Q: The starting design is a 76-residue minibinder against a PTS EIIA type-1 domain-containing protein from Lactobacillales.

Target sequence: MFNFLKKHKVNWQPKTFLAPTDGEVVTIDAVPDPVFSQKAMGDGFGIKPAQDKIYSPVSGTVTMIADTLHGIGLRTDDGEDILVHMGIDTVELKGEPFKVHVSTGDKITAGQELATMNRQLVQEKGKDTTIIIVVTNSLDTGQHVTLDQTGHVAVNDVVAHLTN

Starting binder: SRLYRLNKVVTPEEAVEILEERGYKAEIIEEIDPGFVSPGRIIYKYKVSKNGKEIEFYASDRLTYGDVLEIAEKVR

The two are predicted to dock like this:
């Protein structure tokens, strides 16, 4: 009984994104990295995290984990390529702040824990902790990411959806 | 020059040519390969100027003719 109440069923819908953590959702334009904010990696959004655990915004399959652990690639059943990029310029931290809890090839469900980012360490190293979610193949499909809300959100809130 | 459809993807060289034909100075000043994060994707940094105004921007290899026209409007 009590364990059921602590593990909510997540009813993820295709073409939507759940908040990957507690935090503040911002438009991709507000992300302080011009490669991402100018959509050179695709359309998406940012979230300024209020906790260290990072959860999957979509259901799909893990396609890539960066050698330095700062990025996780996901693919939905509809063929969207999603990058979860943890922090800004955090490749330079050589994996130290990150624990990744999934492996390439894993099937994942929306709301499943992907990683832990030690935000205190990232900040001590002088890096921004903003998490960036981009649809990297949106450049090919013409899809756009439309925010359903900005500002304060909790993990598993629906925060964005894809439009054509 | 020829008229393109707004959604036609242009090469980086074509984007520079389109801008130059419209009286801008334009060049590619940086090329980024994001590697396994986005396989097969190249990101270019452009520098565009006219009449003493200058911008620098990043765009993928999926930049469209319409995107180039919008960028030109921002530099005028």
């Amino acid at each position: 009984m009590f364990n059921f109440l602590k593990k909510h069923k997540v009813n993820w819908q295709p073409k939507t994104f759940l908040a990957p953590t507690d935090g503040e959702v911002v438009t991709i334009d507000a992300v302080p990295d011009p490669v991402f904010s100018q959509k050179a990696m695709g359309d998406g959004f940012g979230i300024k995290p209020a906790q260290d655990k990072i959860y999957s915004p979509v259901s799909g399959t893990v396609t890539m984990i960066a050698d330095t652990l700062h990025g996780i690639g996901l693919r939905t059943d509809d063929g969207e390529d999603i990058l979860v990029h943890m922090g800004i310029d955090t490749v330079e931290l050589k994996g130290e702040p990150f624990k990744v809890h999934v492996s390439t090839g894993d099937k994942i469900t929306a709301g499943q824990e992907l990683a832990t980012m030690n935000r205190q360490l990232v900040q001590e190293k002088g890096k921004d902790t903003t998490i960036i979610i981009v649809v990297t193949n949106s450049l090919d499909t013409g899809q756009h990411v439309t925010l359903d809300q900005t500002g304060h959100v909790a993990v598993n809130d629906v925060v964005a959806h894809l439009t054509n | 020059s020829r008229l393109y459809r707004l959604n036609k993807v242009v090469t980086p060289e074509e984007a520079v040519e389109i801008l130059e034909e419209r009286g801008y100075k334009a060049e590619i000043i940086e090329e980024i390969d994001p590697g396994f994060v986005s396989p097969g994707r190249i990101i270019y940094k452009y520098k565009v100027s006219k009449n003493g105004k200058e911008i620098e921007f990043y765009a993928s290899d999926r930049l469209t003719y319409g995107d180039v026209l919008e960028i030109a409007e921002k530099v005028r």

How does the binder sit?

A: One binder loop lays Pro34, Phe36 and Val37 against the target's Met41, Met64 and Leu83, respectively. Binder Arg41 and Arg62 each lean on target Leu139 and form a salt bridge with target Asp140. From the binder's second strand, Ile43 covers target Ala40 and Met41. From its third, Tyr58 rests on the target's helical Pro34 and Val35 and makes a backbone hydrogen bond to target Gln38.

All structures and binding changes here come from a prediction model, with nothing measured at the bench.

Q: What does p.Ile43Phe do in the first round?

A: It replaces the side chain covering target Ala40 and Met41, and is predicted to impair binding severely. The model cannot place this variant with confidence. A rigid aromatic ring may be a poor fit for the space isoleucine occupies.

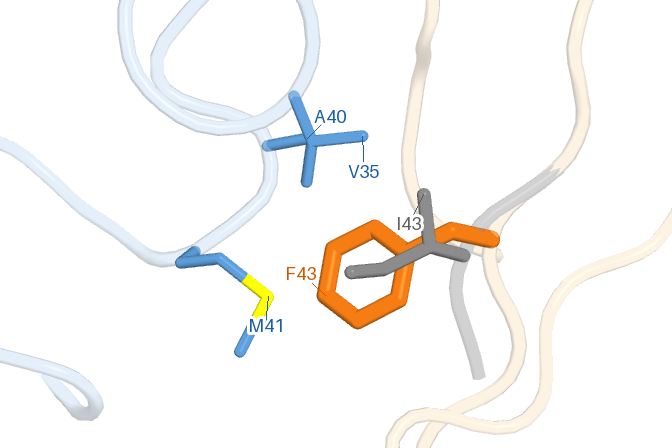
Binder p.Ile43Phe, with the old side chain in gray, the new in orange, and target Val35, Ala40 and Met41 in blue. These views use one predicted model apiece and draw its polar contacts as dashes; a bond that most other predictions lack is treated as absent in the text.

Q: And p.Arg41Glu?

A: Binder Arg41 reaches from a loop to target Leu139 and Asp140. The variant scores far below the starting design, and no reliable pose emerges. Reversing the charge probably turns attraction to the target's aspartate into repulsion.

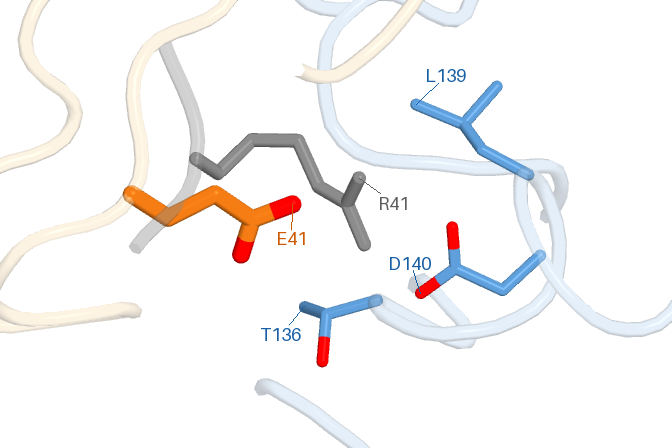
Binder p.Arg41Glu beside target Thr136, Leu139 and Asp140.

Q: What about p.Ser38Met?

A: This loop serine only grazes target Met41 and Thr136. The substitution is expected to help, and the variant becomes the parent sequence for subsequent edits. Methionine settles against both residues, plausibly filling space that serine leaves open. Binder Val37 also gains contact with target Met41, while binder Arg41 slips off target Leu139.

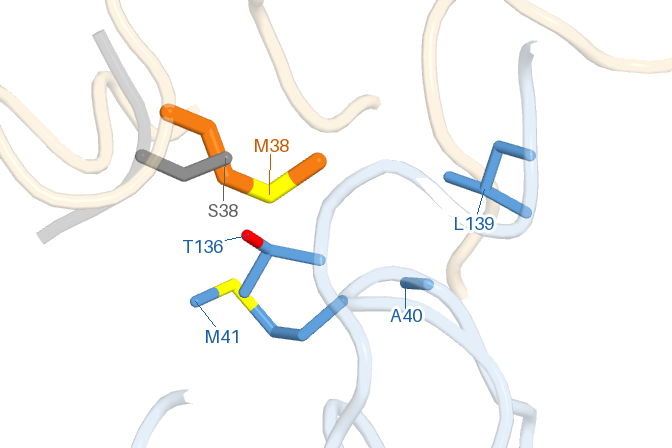
Binder p.Ser38Met with target Ala40, Met41, Thr136 and Leu139.

Q: How does p.Met38Tyr compare?

A: Exchanging the methionine that lies on target Met41 and Thr136 leaves predicted binding about the same, so Met38 stays. Tyrosine keeps both contacts and hydrogen-bonds to the backbone of target Ala40, while binder Val37 loses target Met41. Reaching this patch seems to matter more than the exact shape of the side chain.

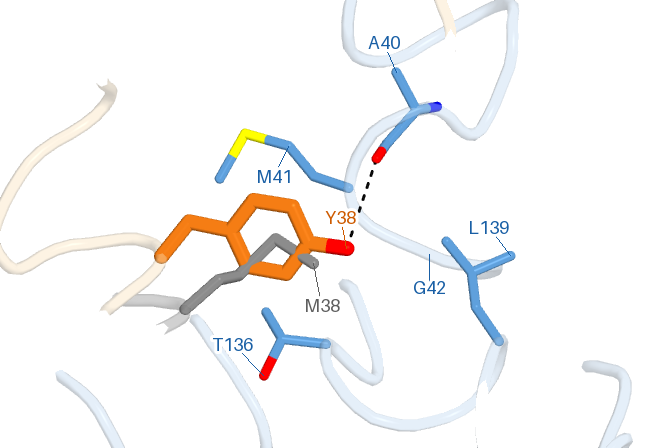
Binder p.Met38Tyr with target Ala40, Met41, Gly42, Thr136 and Leu139.

Q: What happens with p.Ala59Ile and p.Ser60Met together?

A: Both third-strand residues brush target Ala40, and the serine also brushes target Leu139. The pair scores about level with the parent sequence and is not kept. Binder Met60 now rests on target Leu139, while binder Ile59 still hardly reaches the target. Added contact does not always bring a predicted benefit.

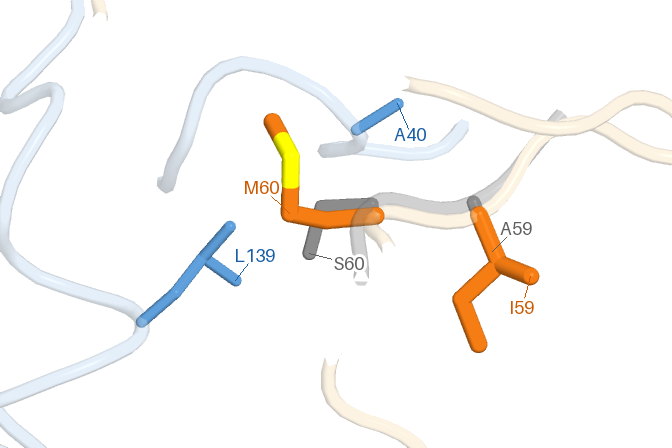
Binder p.Ser60Met and p.Ala59Ile near target Ala40 and Leu139.

Q: How does p.Arg62Lys fare?

A: This loop arginine lies against target Leu139 and pairs with target Asp140. The calculation has no real preference, so arginine remains. Lysine preserves the salt bridge but gives up the leucine contact, which suggests that this bit of packing contributes little.

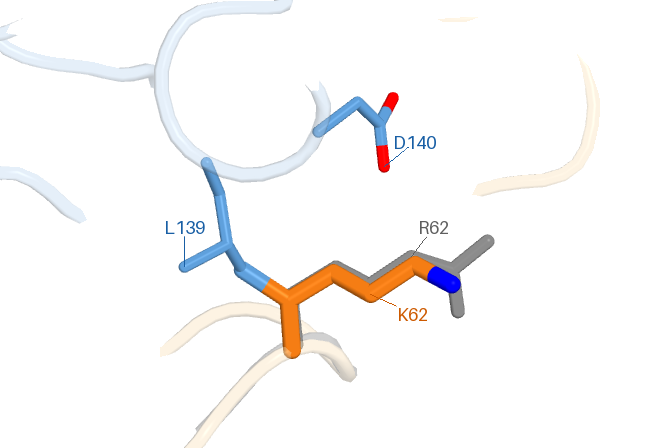
Binder p.Arg62Lys beside target Leu139 and Asp140.

Q: What about p.Phe57Gln?

A: Binder Phe57, in the third strand, only skims target Gln38. The substitution is predicted to improve binding and enters the parent sequence. The new glutamine lies more fully against target Gln38, and its flexible, polar side chain may suit that neighbor better than a nonpolar ring does.

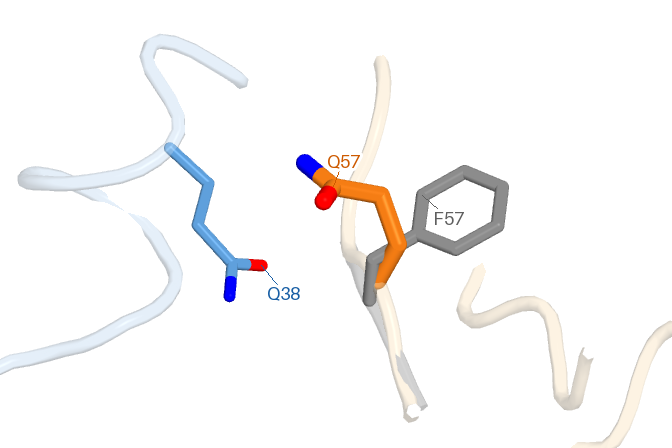
Binder p.Phe57Gln beside target Gln38.

Q: And next door, p.Glu56Asp?

A: Binder Glu56 makes only glancing contact with target Gln38. Aspartate is strongly disfavored by the calculation. It holds no consistent target contact, and the pose shifts: binder Gln57 leaves target Gln38, and binder Tyr58 leaves target Pro34 and Val35. Binder Val37, Ile43 and Lys45 pick up target Thr136, Val35 and Pro34, respectively. The contacts do not explain why removing one methylene group moves so much.

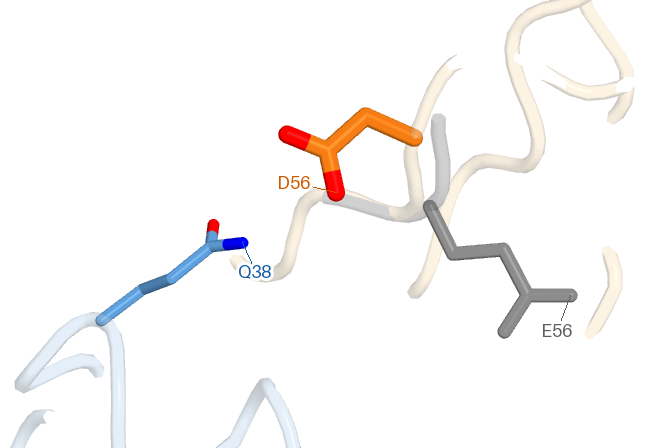
Binder p.Glu56Asp near target Gln38, with the old binder laid onto the new pose.

Q: What does a round combining p.Phe36Gln and p.Ala59Ile give?

A: In the current parent sequence, Phe36 just brushes target Met64, and Ala59 just brushes target Ala40. The pair is superior by the score, and both substitutions carry forward.

Binder Gln36 nestles against the target loop at Ala66 and Asp67, hydrogen-bonding to the aspartate's backbone and side chain, while binder Ile59 stays marginal. Binder Met38 gains target Leu139, but binder Val37, Gln57 and Arg62 lose their packing against target Met41, Gln38 and Leu139, respectively. The hydrogen bonds are a plausible explanation, though neither substitution is tested alone.

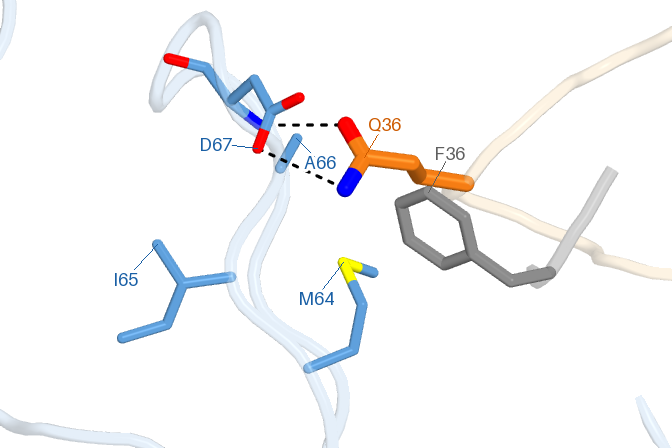
Binder p.Phe36Gln with target Met64, Ile65, Ala66 and Asp67.

Q: What does p.Arg62His do?

A: By now, binder Arg62 has only faint contact with target Asp140. Predicted binding is essentially unchanged, and the parent sequence stands. Histidine finds no lasting partner on the target, so this position appears to bear little load.

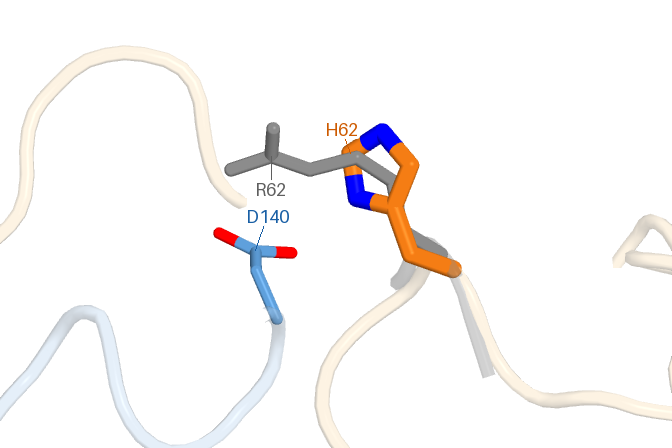
Binder p.Arg62His near target Asp140.

Q: How about p.Gln36Arg with p.Ile43Thr?

A: Binder Gln36 engages target Ala66 and Asp67, and binder Ile43 covers target Ala40 and Met41. Changing both is expected to hurt badly, and the model finds no trustworthy arrangement for the complex. Arginine may be too long to reproduce glutamine's hydrogen bonds, and threonine offers less nonpolar surface than isoleucine, but their effects cannot be separated.

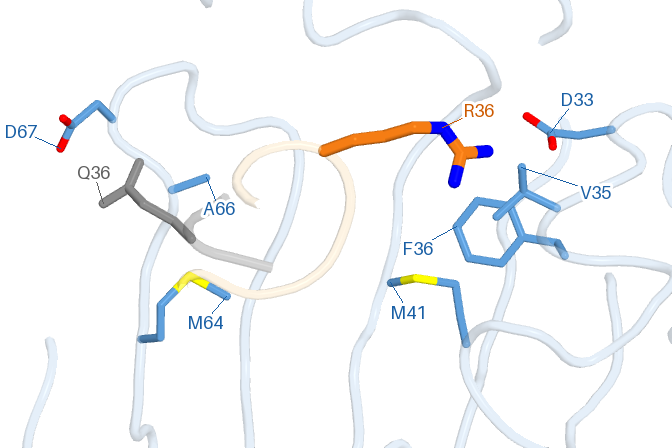
Binder p.Gln36Arg, laid onto the earlier design's pose, with target Val35, Met41, Met64, Ala66 and Asp67 among the residues drawn.

Q: And p.Tyr58Lys with p.Arg62Tyr?

A: Binder Tyr58 lies on target Pro34 and Val35 and bonds through its backbone to target Gln38, while binder Arg62 grazes target Asp140. The variant is far inferior by the score. Lys58 keeps only the backbone bond, Tyr62 meets target Leu139 and Asp140, and binder Met38 and Arg41 both lose the contact with target Leu139 that they have in this parent sequence. Removing the ring at 58 may be the cost, though this round does not isolate it.

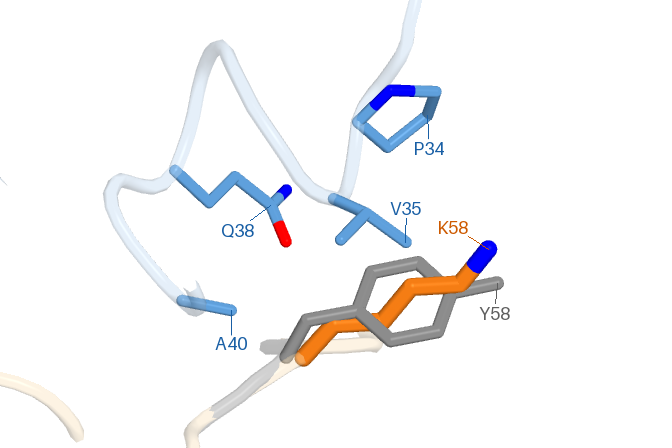
Binder p.Tyr58Lys with target Pro34, Val35, Gln38 and Ala40.

Q: What does p.Ile43Phe do in the present parent sequence?

A: Isoleucine still covers target Ala40 and Met41, and the substitution is again predicted to impair binding greatly. This time there is a pose, with phenylalanine touching both residues and binder Ile59 gaining target Pro34, Val35 and Gln38. However, binder Met38 and Arg41 leave target Leu139, and that arginine's salt bridge to target Asp140 breaks. The larger ring may tilt the binder away from those partners.

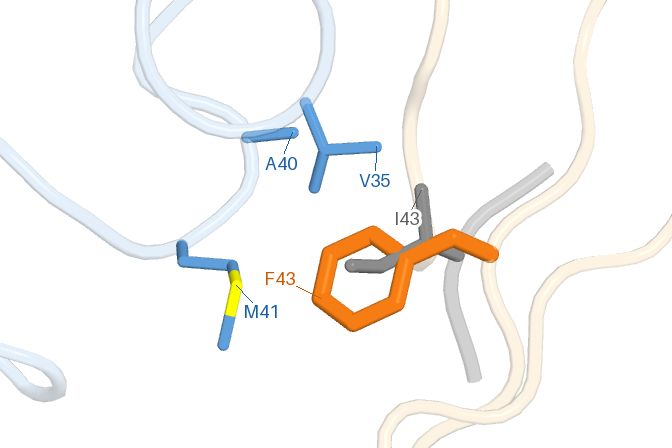
Binder p.Ile43Phe with target Val35, Ala40 and Met41.

Q: What about p.Val37Leu?

A: This loop valine sits against Met64 and Leu83 in the target's strands. Leucine is favored by the calculation and joins the parent sequence. Of those two partners it keeps only Leu83. Binder Gln36 trades packing on target Asp67 for target Met64 while retaining its hydrogen bonds. The longer side chain may seat the loop better, though the contacts offer no clear explanation.

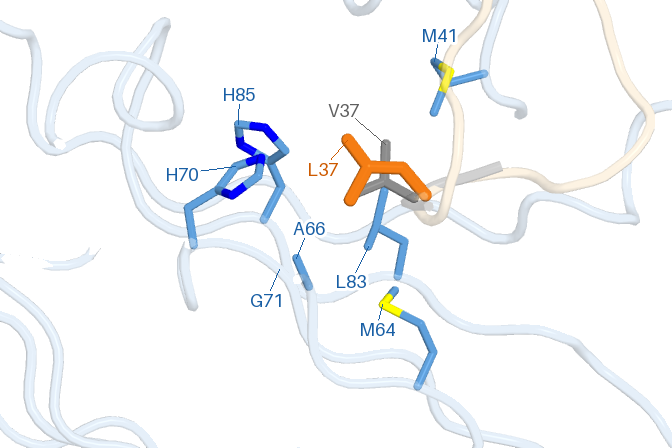
Binder p.Val37Leu among target Met41, Met64, Ala66, His70, Gly71, Leu83 and His85.

Q: How does p.Ile43Ala fare?

A: It trims the side chain over target Ala40 and Met41, and scores below the parent sequence, a milder setback than phenylalanine causes. Alanine scarcely reaches target Ala40 and loses target Met41, probably leaving a gap. Binder Ser60 gains target Ala40 and Leu139, and binder Gln36 regains packing on target Asp67, apparently without making up the difference.

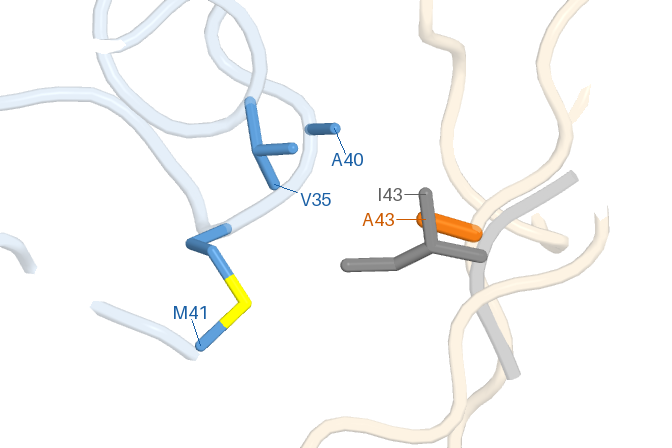
Binder p.Ile43Ala with target Val35, Ala40 and Met41.

Q: And p.Ile43Lys?

A: Replacing the same isoleucine over target Ala40 and Met41 is expected to hurt a great deal. Lysine touches both and hydrogen-bonds to the alanine's backbone. Binder Gln36 shifts its packing from target Met64 to Asp67, and binder Ser60 replaces Arg41 against target Leu139. The likely penalty is a charge held against a nonpolar patch, which a hydrogen bond may not repay.

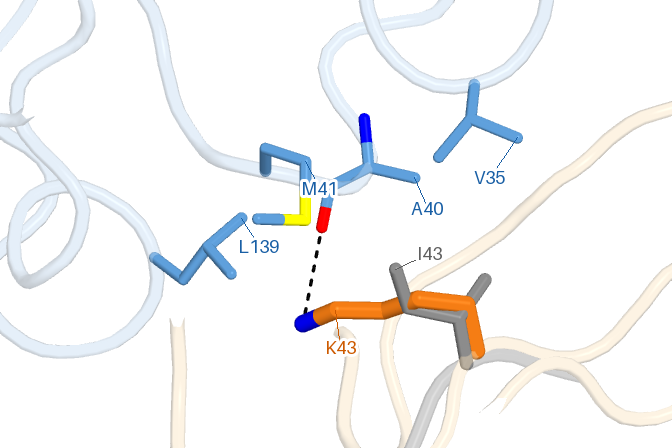
Binder p.Ile43Lys with target Val35, Ala40, Met41 and Leu139.

Q: What does p.Tyr58Glu do?

A: The tyrosine rests on target Pro34 and Val35, with its backbone bonded to target Gln38. Glutamate is heavily disfavored by the calculation. The backbone bond survives, binder Glu58 and Gln57 add hydrogen bonds to target Gln38, and binder Ser60 reaches target Leu139. The packing against the target's proline and valine disappears, however, which suggests that polar contacts cannot stand in for the ring.

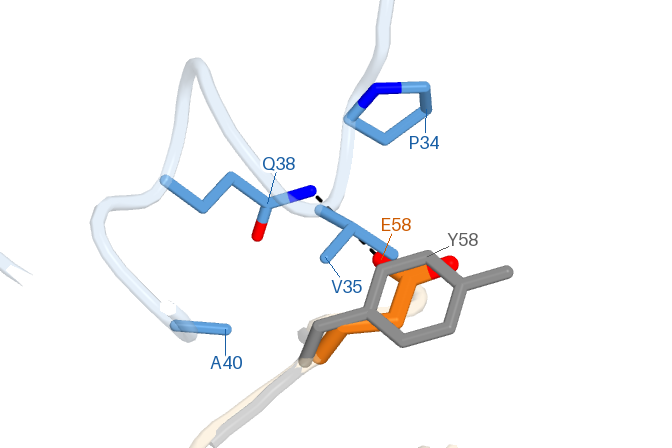
Binder p.Tyr58Glu with target Pro34, Val35, Gln38 and Ala40.

Q: Which design ranks highest overall?

A: The one carrying p.Phe36Gln, p.Val37Leu, p.Ser38Met, p.Phe57Gln and p.Ala59Ile. It scores far above the start, and its interface is predicted with confidence.

Final binder: SRLYRLNKVVTPEEAVEILEERGYKAEIIEEIDPGQLMPGRIIYKYKVSKNGKEIEQYISDRLTYGDVLEIAEKVR

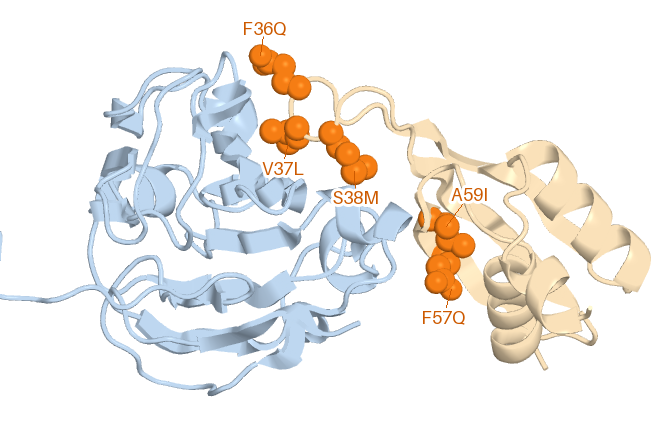
The final complex, with the target in pale blue, the binder in pale orange, and side chains that differ from the start as orange spheres.

Q: What does this target want from a binder?

A: The predictions favor nonpolar packing supported by well-placed polar contacts. Binder position 43 does best with isoleucine over target Ala40 and Met41, position 58 with tyrosine on target Pro34 and Val35, and position 41 with arginine facing target Asp140.

In the binder's loop, they favor leucine at 37 against target Leu83, and a large side chain at 38, methionine or tyrosine, reaching target Met41 and Thr136. Glutamine at 36, bonded to target Asp67, is favored in combination with isoleucine at 59. Glutamine is preferred to phenylalanine at binder position 57, while 62 tolerates lysine or histidine.

The predictions argue against an aromatic, tiny or positively charged residue at binder position 43, reversing the charge at 41, trading the ring at 58 for a charge, and shortening Glu56 to aspartate, however peripheral that residue looks.